What a minibinder needs against a response regulatory domain

The target is a response regulatory domain-containing protein from Hyphomicrobiales.

Target sequence: MNSDQPQQPMKILLVDDDPAEHLLLRRTLDKVDGPPLELDYVADIASAVESVKAGGIDIVFLDNRLVPNNDFRETAPQLREAGFIGPIGIISSDISGSYFQEFPEFGVDFRIGKSEIDRTTISFIIAEYTRNQLSDNCAEDFS

Starting minibinder: MEREALAWLLQRYDPEEAARIVRATGGIEGFVAFFEPRRRRREARSGRPYRRPNYDESRLERLLPELYRLLEAQ

Co-folded model of the target and the binder:
């Protein structure tokens, strides 16, 4: 029976050059109920590209400011060119800049304000991308 | 599309939780942008509309205004 299969861990990649953000996200993830979660962390876009090429990453949280890059318009396409097809979310303390309206043109799926990251919002994102992928592979209705 | 996306959210979350999720994804516009591609992929694969068969429309009519108020208050 397929419903008795072991839960697969979801692998999250955080790309942020501030190691304090890594600690904060790990602590938030520890509070999330559900399937096992693995958090990988890299501090620059080149390392993120290597991580997605290695495979197994389900979702990327990409900080908007990654030196030497200016913003997501320079970094997110590199992940797509590397073959990453999962969701990419841009994380920033300020998402009001007009250039953020361009995010879909660069292969980004959503944007998140850093102050809005907590157990509820992270649980939603993880559950929906995991459940949506499972539903795409199974003929189950949501209820 | 907006109403459908928020209704779908309210089937799983109470209005306060839903408001936090909507804000975290960029407000109503950002949340709809998050939701709509998922709906399209599901419909393309299955050939059937992506809908929740069990939602309670009268409950939804009560909760949607509350959600909008919470989003305006923030």

Every structure and every outcome below is computed; no laboratory measurement of binding stands behind any of them.

Q: Would R12Q/F34R/N54P be a gain or a loss for binding to the target?

A: A predicted loss. In the starting design, the binder's Arg12, on helix 1, pairs with the target's Glu128 but also sits near the like-charged Arg131. Phe34, on helix 3, rests against the target's Phe124, and Asn54 lies in a loop with no steady contact. The mutant settles into no dependable pose, so there are no new contacts to explain the result. The starting design remains the best design so far.

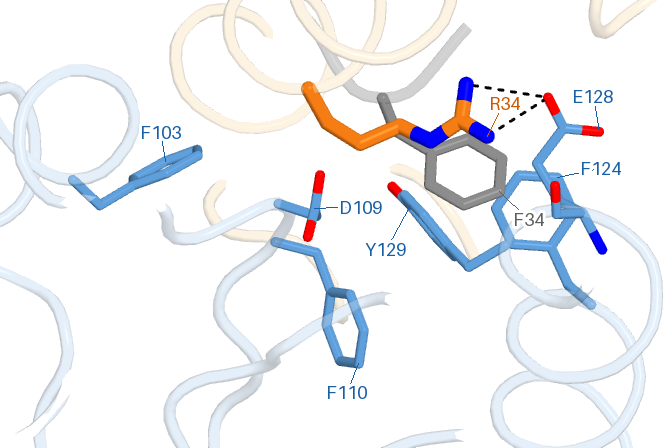
Close-up of F34R near the target's Phe124, Glu128 and Tyr129, with the old side chain in gray, the new one in orange and the target's residues in blue. In every panel, a dashed line is a polar contact in that particular model; some don't hold up in repeat predictions, and the text doesn't count them.

Q: Would the R12Y/T25E/G26Q mutant outcompete the best design so far for the target?

A: No, plausibly it would lose. Arg12 gives up its charge for an aromatic ring, while Thr25 and Gly26, at the end of helix 2, had only glancing contact with the target's Arg111. An acid at position 25 might have been expected to suit that arginine, so the old contacts do not account for the loss, and the model offers no reliable new ones. Nothing is carried forward.

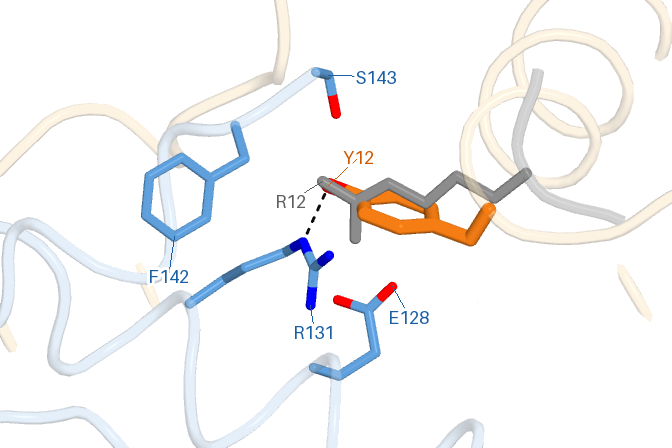
Close-up of R12Y, with the target's Glu128, Arg131, Phe142 and Ser143.

Q: If R12Q/E17D/R20K were adopted, would it be worth keeping for binding purposes?

A: Yes, predicted binding improves greatly with it. On helix 2, Lys20 keeps the salt bridge that Arg20 made with the target's Asp118, and Asp17 still rests on Thr120, as Glu17 did. Gln12 hardly touches Glu128. The pose shifts, bringing Ala33 against the target's Phe103 and Arg38 against Asp136. Keeping a positive charge opposite Asp118 probably helps, but the three replacements came together and none can claim the gain. All three are carried forward.

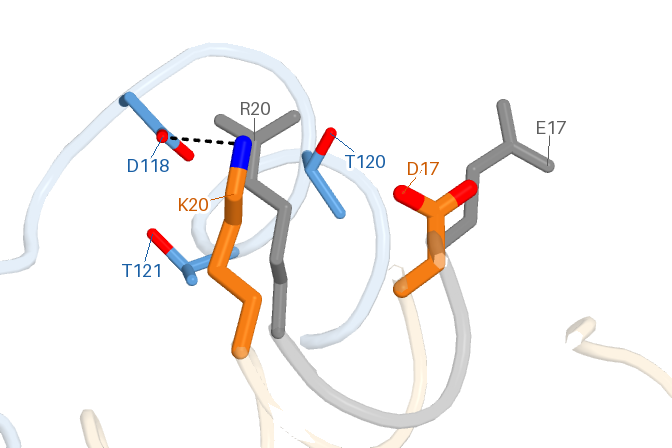
Close-up of R20K and E17D, with the target's Asp118, Thr120 and Thr121.

Q: Does L9M/R23N/F34L/R42K bring about stronger binding than that of the best design so far?

A: No, binding is predicted to weaken greatly. Leu9 and Phe34 both lie against the target's Phe124, Phe34 also reaches Tyr129, Arg23 sits loosely near Glu116, and Arg42 pairs with Asp136. R42K preserves the positive charge, so lost charge there is an unlikely cause. With no trustworthy pose for the mutant, the contacts cannot say which replacement does the harm. The best design so far stands.

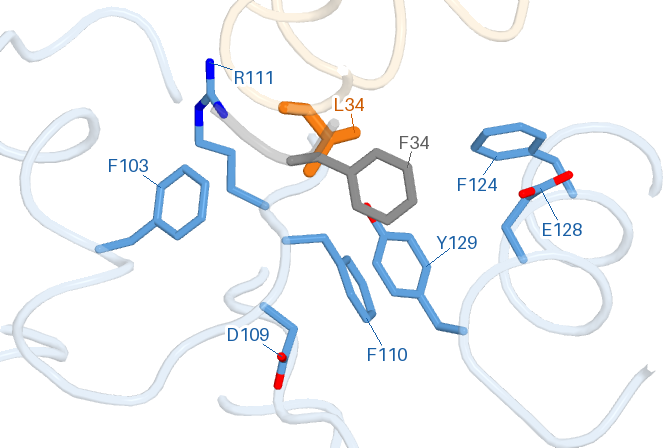
Close-up of F34L, with the target's Phe103, Phe110, Phe124, Glu128 and Tyr129.

Q: Would G26A/P37A/R38T be a gain or a loss for binding to the target?

A: A large predicted loss. Arg38, on helix 3, forms salt bridges with the target's Glu128 and Asp136; Thr38 only grazes Tyr129 and Asn132. Ala26 does gain contact with Ile95, and Ala37 moves from Asn137 to Asp109. The shifted pose also costs Arg42 its salt bridge with Asp136. Threonine carries no charge, so it probably cannot replace what Arg38 offered these acids. The mutant is dropped.

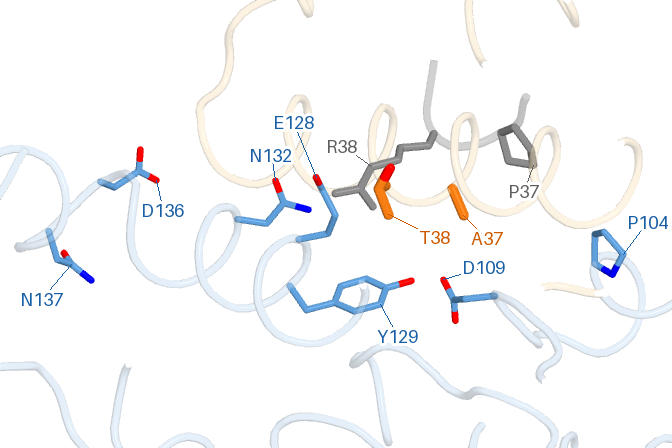
Close-up of R38T and P37A, with the target's Asp109, Glu128, Tyr129, Asp136 and Asn137.

Q: Would the D17E/R23M/A24D/A33Q mutant outcompete the best design so far for the target?

A: No, plausibly it would lose by a wide margin. Ala24 sits on helix 2 against the target's Glu116 and Thr121, and Ala33 lies on Phe103. Asp24 would put a negative charge beside Glu116, a likely source of repulsion, while R23M removes a positive charge nearby. That remains an inference, since the mutant's modelled pose is unreliable. The best design so far is unchanged.

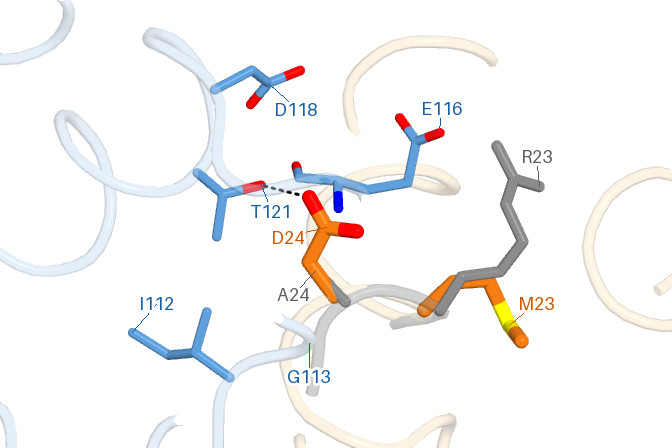
Close-up of A24D and R23M, with the target's Ile112, Gly113, Glu116, Asp118 and Thr121.

Q: If L9I/F34L/R38F were adopted, would it be worth keeping for binding purposes?

A: No, predicted binding declines sharply with it. Ile9 still meets the target's Phe124, Leu34 moves to Phe103 and Phe110, and Phe38 lies on Phe124, Glu128 and Tyr129. What disappears is Arg38's pairing with Glu128 and Asp136. Extra greasy contact probably does not repay the lost charge, even though Arg42 now reaches Glu128. None of the three is kept.

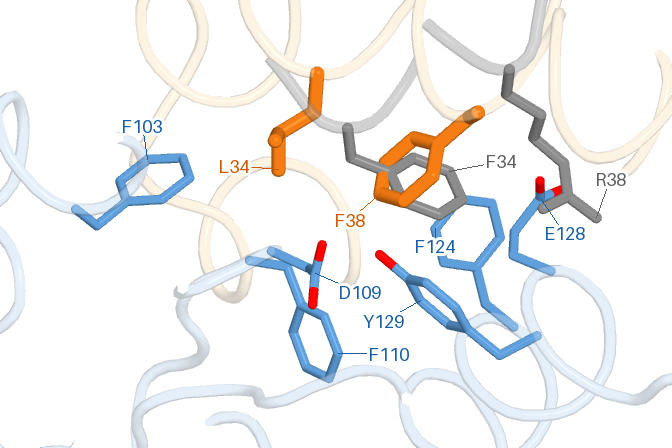
Close-up of R38F and F34L, the old binder laid onto the new pose, with the target's Phe103, Phe110, Phe124, Glu128 and Tyr129.

Q: Does L9A/R41Y/Y50K bring about stronger binding than that of the best design so far?

A: No, binding is predicted to weaken greatly. Arg41, on helix 3, has a salt bridge with the target's Asp141 and a hydrogen bond to the backbone of Asp136. Leu9 lies on Phe124, and Tyr50 has only slight contact with Glu128. Tyrosine cannot supply Arg41's positive charge, and Ala9 is much smaller than leucine; either could hurt, though the mutant has no dependable pose to confirm it. The earlier design is retained.

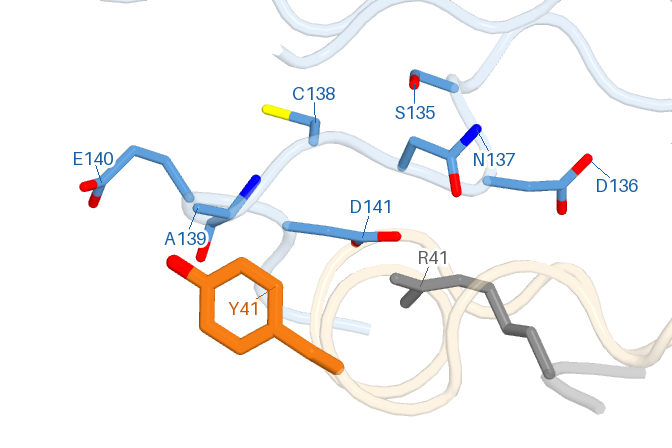
Close-up of R41Y, the mutant laid onto the earlier design's pose, with the target's Asp136, Asn137 and Asp141.

Q: Would D17E/K20R/A33L be a gain or a loss for binding to the target?

A: A large predicted loss, although the replacements look mild. Glu17 and Arg20 both still touch the target's Thr120, but Arg20 no longer pairs with Asp118. Leu33 covers Phe103 and adds Gln101. Meanwhile Arg38 and Arg41 lose their contacts with Asp136. The bulkier Leu33 may disturb the fit of helix 3, but the contacts do not prove it. The mutant is set aside.

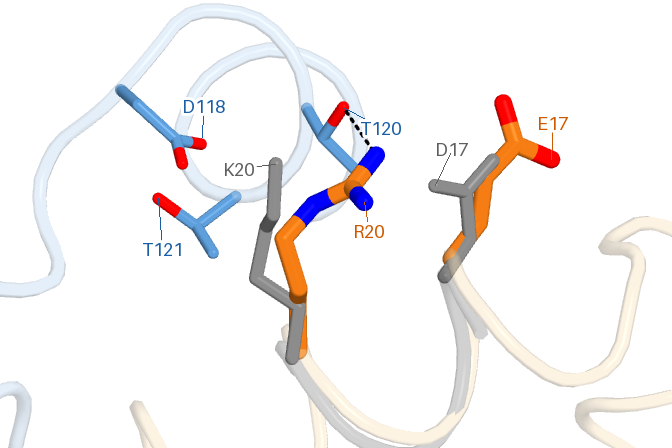
Close-up of K20R and D17E, with the target's Asp118, Thr120 and Thr121.

Q: Would the I21F/A24K/E29D/R41D mutant outcompete the best design so far for the target?

A: No, plausibly it would lose heavily. Ile21 nestles against the target's Thr120 and Phe124, Ala24 against Glu116 and Thr121, and Glu29 hydrogen-bonds to Gln101. The likeliest trouble is R41D, which puts an acid where Arg41 had faced Asp136 and Asp141. The model gives no firm pose in which to check this. No replacement is carried forward.

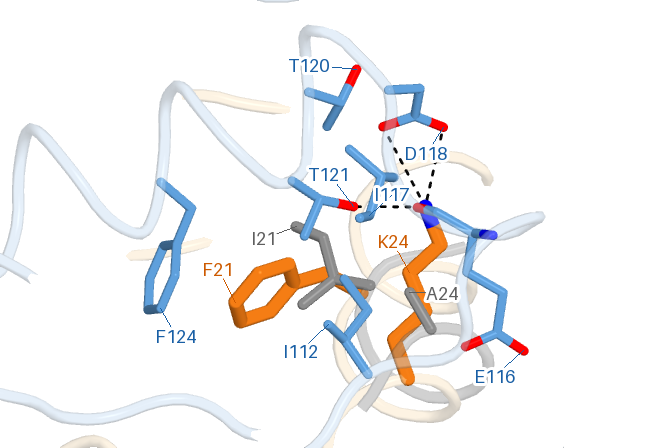
Close-up of A24K and I21F, with the target's Glu116, Asp118, Thr120, Thr121 and Phe124.

Q: If D17E/T25F/E36A/L71F were adopted, would it be worth keeping for binding purposes?

A: No, predicted binding declines with it. Phe25 finds aromatic company in the target's Phe110 and Phe124, but Thr25's backbone hydrogen bond to Arg111 goes. Glu17 has less hold on Thr120 than Asp17 did, and Arg38 loses its salt bridge with Asp136. Positions 36 and 71 make no steady contact before or after. The lost charge pairing may outweigh the added ring. The best design so far holds its place.

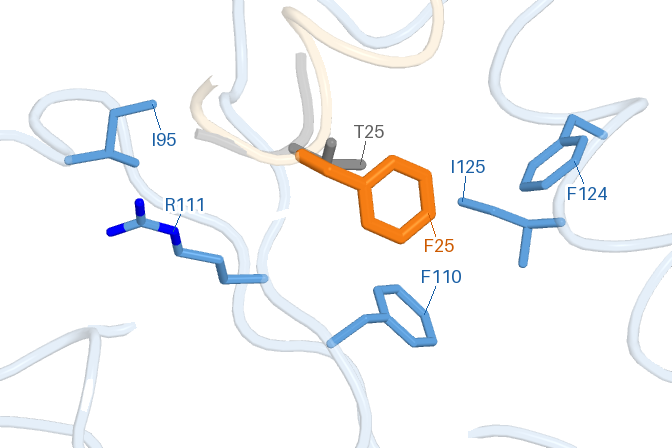
Close-up of T25F, with the target's Ile95, Phe110, Arg111, Phe124 and Ile125.

Q: Does K20R/T25F/A33L/R41Y bring about stronger binding than that of the best design so far?

A: No, binding is predicted to weaken. Arg20 keeps the salt bridge with the target's Asp118, Leu33 stays on Phe103, and Phe25 meets Phe110, Phe124 and Ile125 while retaining the backbone hydrogen bond to Arg111. Yet Tyr41 merely lies against Asp141, and Arg38 and Arg42 both lose their salt bridges with Asp136. Weaker charge pairing along helix 3 is a plausible reason. The mutant is not adopted.

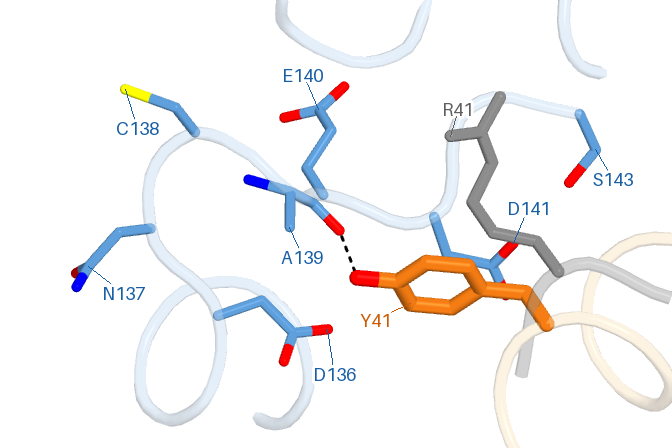
Close-up of R41Y, with the target's Asp136, Asn137, Asp141 and Ser143.

Q: Would E29Q/F34Y/R42E be a gain or a loss for binding to the target?

A: A large predicted loss. Gln29 keeps the hydrogen bond to the target's Gln101, and Tyr34 still touches Phe124 and Tyr129, adding Glu128. Arg42, however, had paired with Asp136, and Glu42 makes no steady contact. An acid near Asp136 is likely to be repelled, and Arg38 loses its own link to that residue too. All three replacements are discarded.

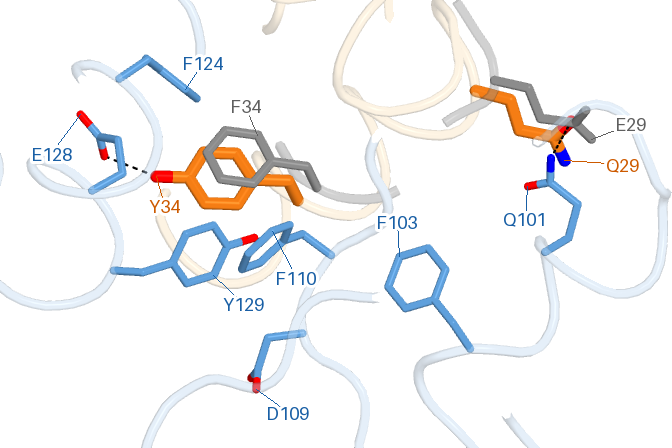
Close-up of F34Y and E29Q, with the target's Gln101, Phe103, Phe124, Glu128 and Tyr129.

Q: Would the D17A/G30K/A33G/R38I mutant outcompete the best design so far for the target?

A: No, plausibly it would lose by a wide margin. Asp17 rests on the target's Thr120, Ala33 on Phe103, and Gly30 only brushes Phe103 and Arg111. Arg38 has the most to lose: Ile38 cannot form salt bridges with Glu128 and Asp136. That is a reasonable suspicion, not a demonstrated cause, because the mutant yields no reliable pose. The reference does not change.

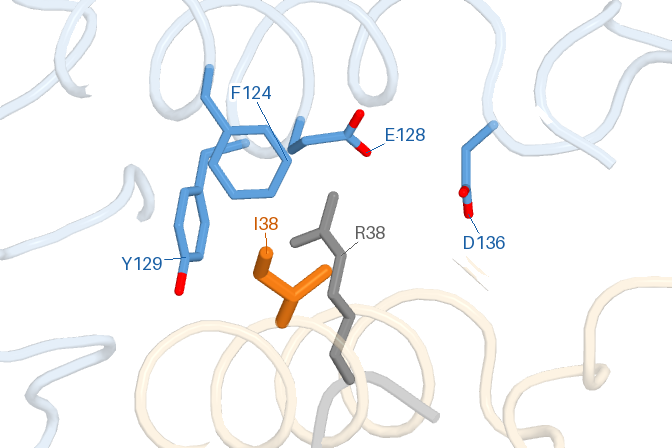
Close-up of R38I, with the target's Phe124, Glu128, Tyr129 and Asp136.

Q: If I21N/R45I/R52A were adopted, would it be worth keeping for binding purposes?

A: No, predicted binding declines sharply with it. Ile21 sits on helix 2 against the target's Thr120 and Phe124, where polar Asn21 is probably a poor match for the aromatic ring. Arg45 had only faint contact with Asp136, while Arg52, in a loop, paired with Glu128. The mutant's pose is too uncertain to divide the blame. The best design so far continues unaltered.

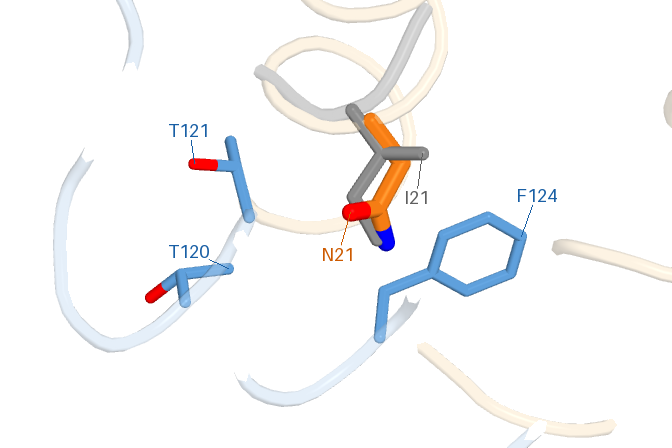
Close-up of I21N, the mutant laid onto the earlier design's pose, with the target's Thr120, Thr121 and Phe124.

Q: Does A24V/F34W/R38V bring about stronger binding than that of the best design so far?

A: No, binding is predicted to weaken greatly. Val24 does reach a greasy patch of the target, Phe110, Ile112 and Ile125, and Trp34 lies on Phe124 and Glu128. But Val38 makes no steady contact where Arg38 had paired with Glu128 and Asp136, and Trp8 and Leu9 lose their contacts as the pose shifts. The missing charge at position 38 is a likely contributor. Nothing is kept.

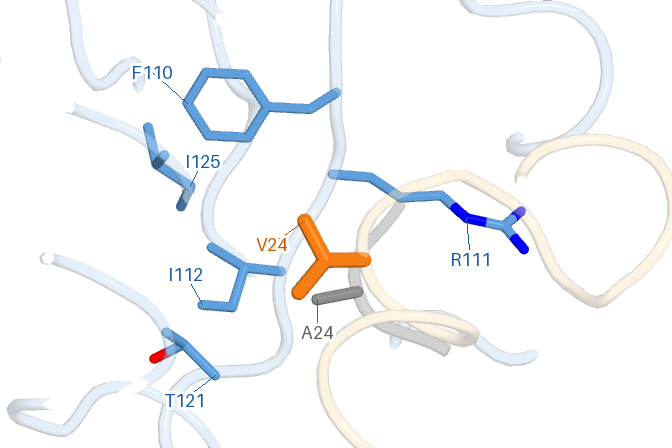
Close-up of A24V, the old binder laid onto the new pose, with the target's Phe110, Arg111, Ile112, Thr121 and Ile125.

Q: Would A24I/F34R/R52E be a gain or a loss for binding to the target?

A: A predicted gain. Ile24 meets the target's Phe110, Ile112, Thr121 and Ile125, a greasy surface that suits its larger hydrophobic side chain. Arg34 forms a salt bridge with Glu128, the residue Arg52 had paired with; Glu52 has no steady contact. Trp8 and Leu9 lose theirs, so the gain comes at some cost. Both new contacts plausibly help, but neither is tested alone. All three replacements join the best design so far.

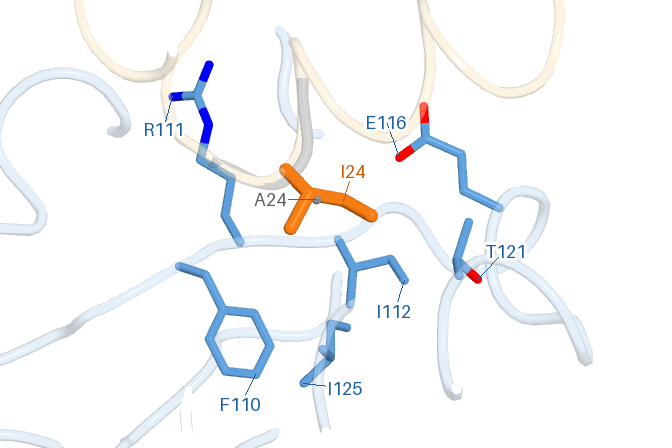
Close-up of A24I, the old binder laid onto the new pose, with the target's Phe110, Ile112, Glu116, Thr121 and Ile125.

Q: Would the Q11Y/I24V/G30R/R39A mutant outcompete the best design so far for the target?

A: Yes, plausibly it would. Arg30, on helix 3, gains a hydrogen bond to the backbone of the target's Gln101 and contact with Phe103 and Pro104, where Gly30 had no steady contact. Val24 keeps Phe110, Ile112 and Ile125 but gives up Thr121. Positions 11 and 39 touch nothing steadily before or after. Trp8 now reaches Gln133 and Leu134, while Arg38 loses its salt bridge with Glu128. Arg30's new contacts are a likely help, though not an isolated one. All four replacements are carried forward.

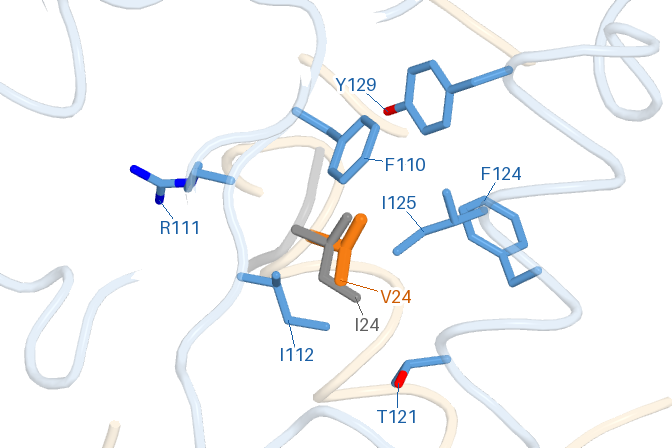
Close-up of I24V, with the target's Phe110, Arg111, Ile112, Thr121 and Ile125.

This last mutant is the best design overall, predicted to bind far better than the starting one. It carries Q11Y, R12Q, E17D, R20K, A24V, G30R, F34R, R39A and R52E.

Final binder: MEREALAWLLYQYDPEDAAKIVRVTGGIERFVARFEPRARRREARSGRPYREPNYDESRLERLLPELYRLLEAQ

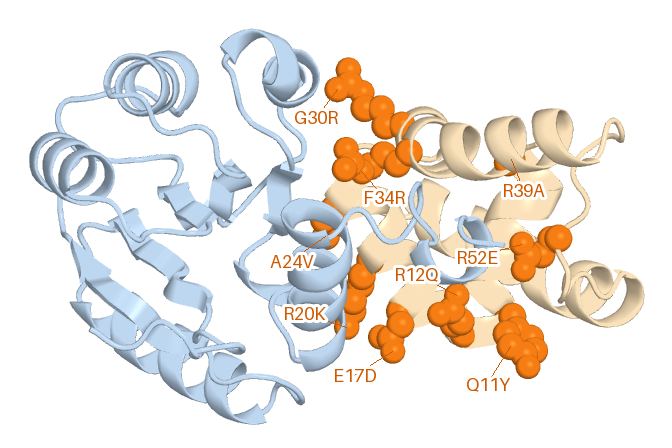
The whole final complex, with the target in pale blue, the binder in pale orange and the side chains that differ from the start as orange spheres.

What does this target want from a binder? The predictions favor a helix 2 that combines charge with grease. Lys20 faces the target's Asp118, Arg23 pairs with Glu116, and Ile21 covers Phe124. Position 24 favors a branched hydrophobic side chain, valine or isoleucine, against Phe110, Ile112 and Ile125; aspartate and lysine there appear only in losing mutants. Valine also lost once, alongside F34W and R38V, so it is no guarantee.

On helix 3, the predictions favor positive charge. Arg34 pairs with Glu128 and Arg30 reaches Gln101, Phe103 and Pro104. F34R also appeared in a losing mutant, so its value may depend on its surroundings. Arginine is worth keeping at 38 and 41: every mutant that replaced either one lost, although always with other changes present. In the final pose these two arginines lean on Leu134 and Ser135 instead of pairing with acids.

What to avoid, as far as these predictions go, is an acid facing the target's Glu116, Asp136 or Asp141, a polar residue in place of Ile21, and the exchange of helix 3's arginines for greasy side chains. Added hydrophobic contact alone, as with T25F, did not rescue a mutant that lost its charge pairs.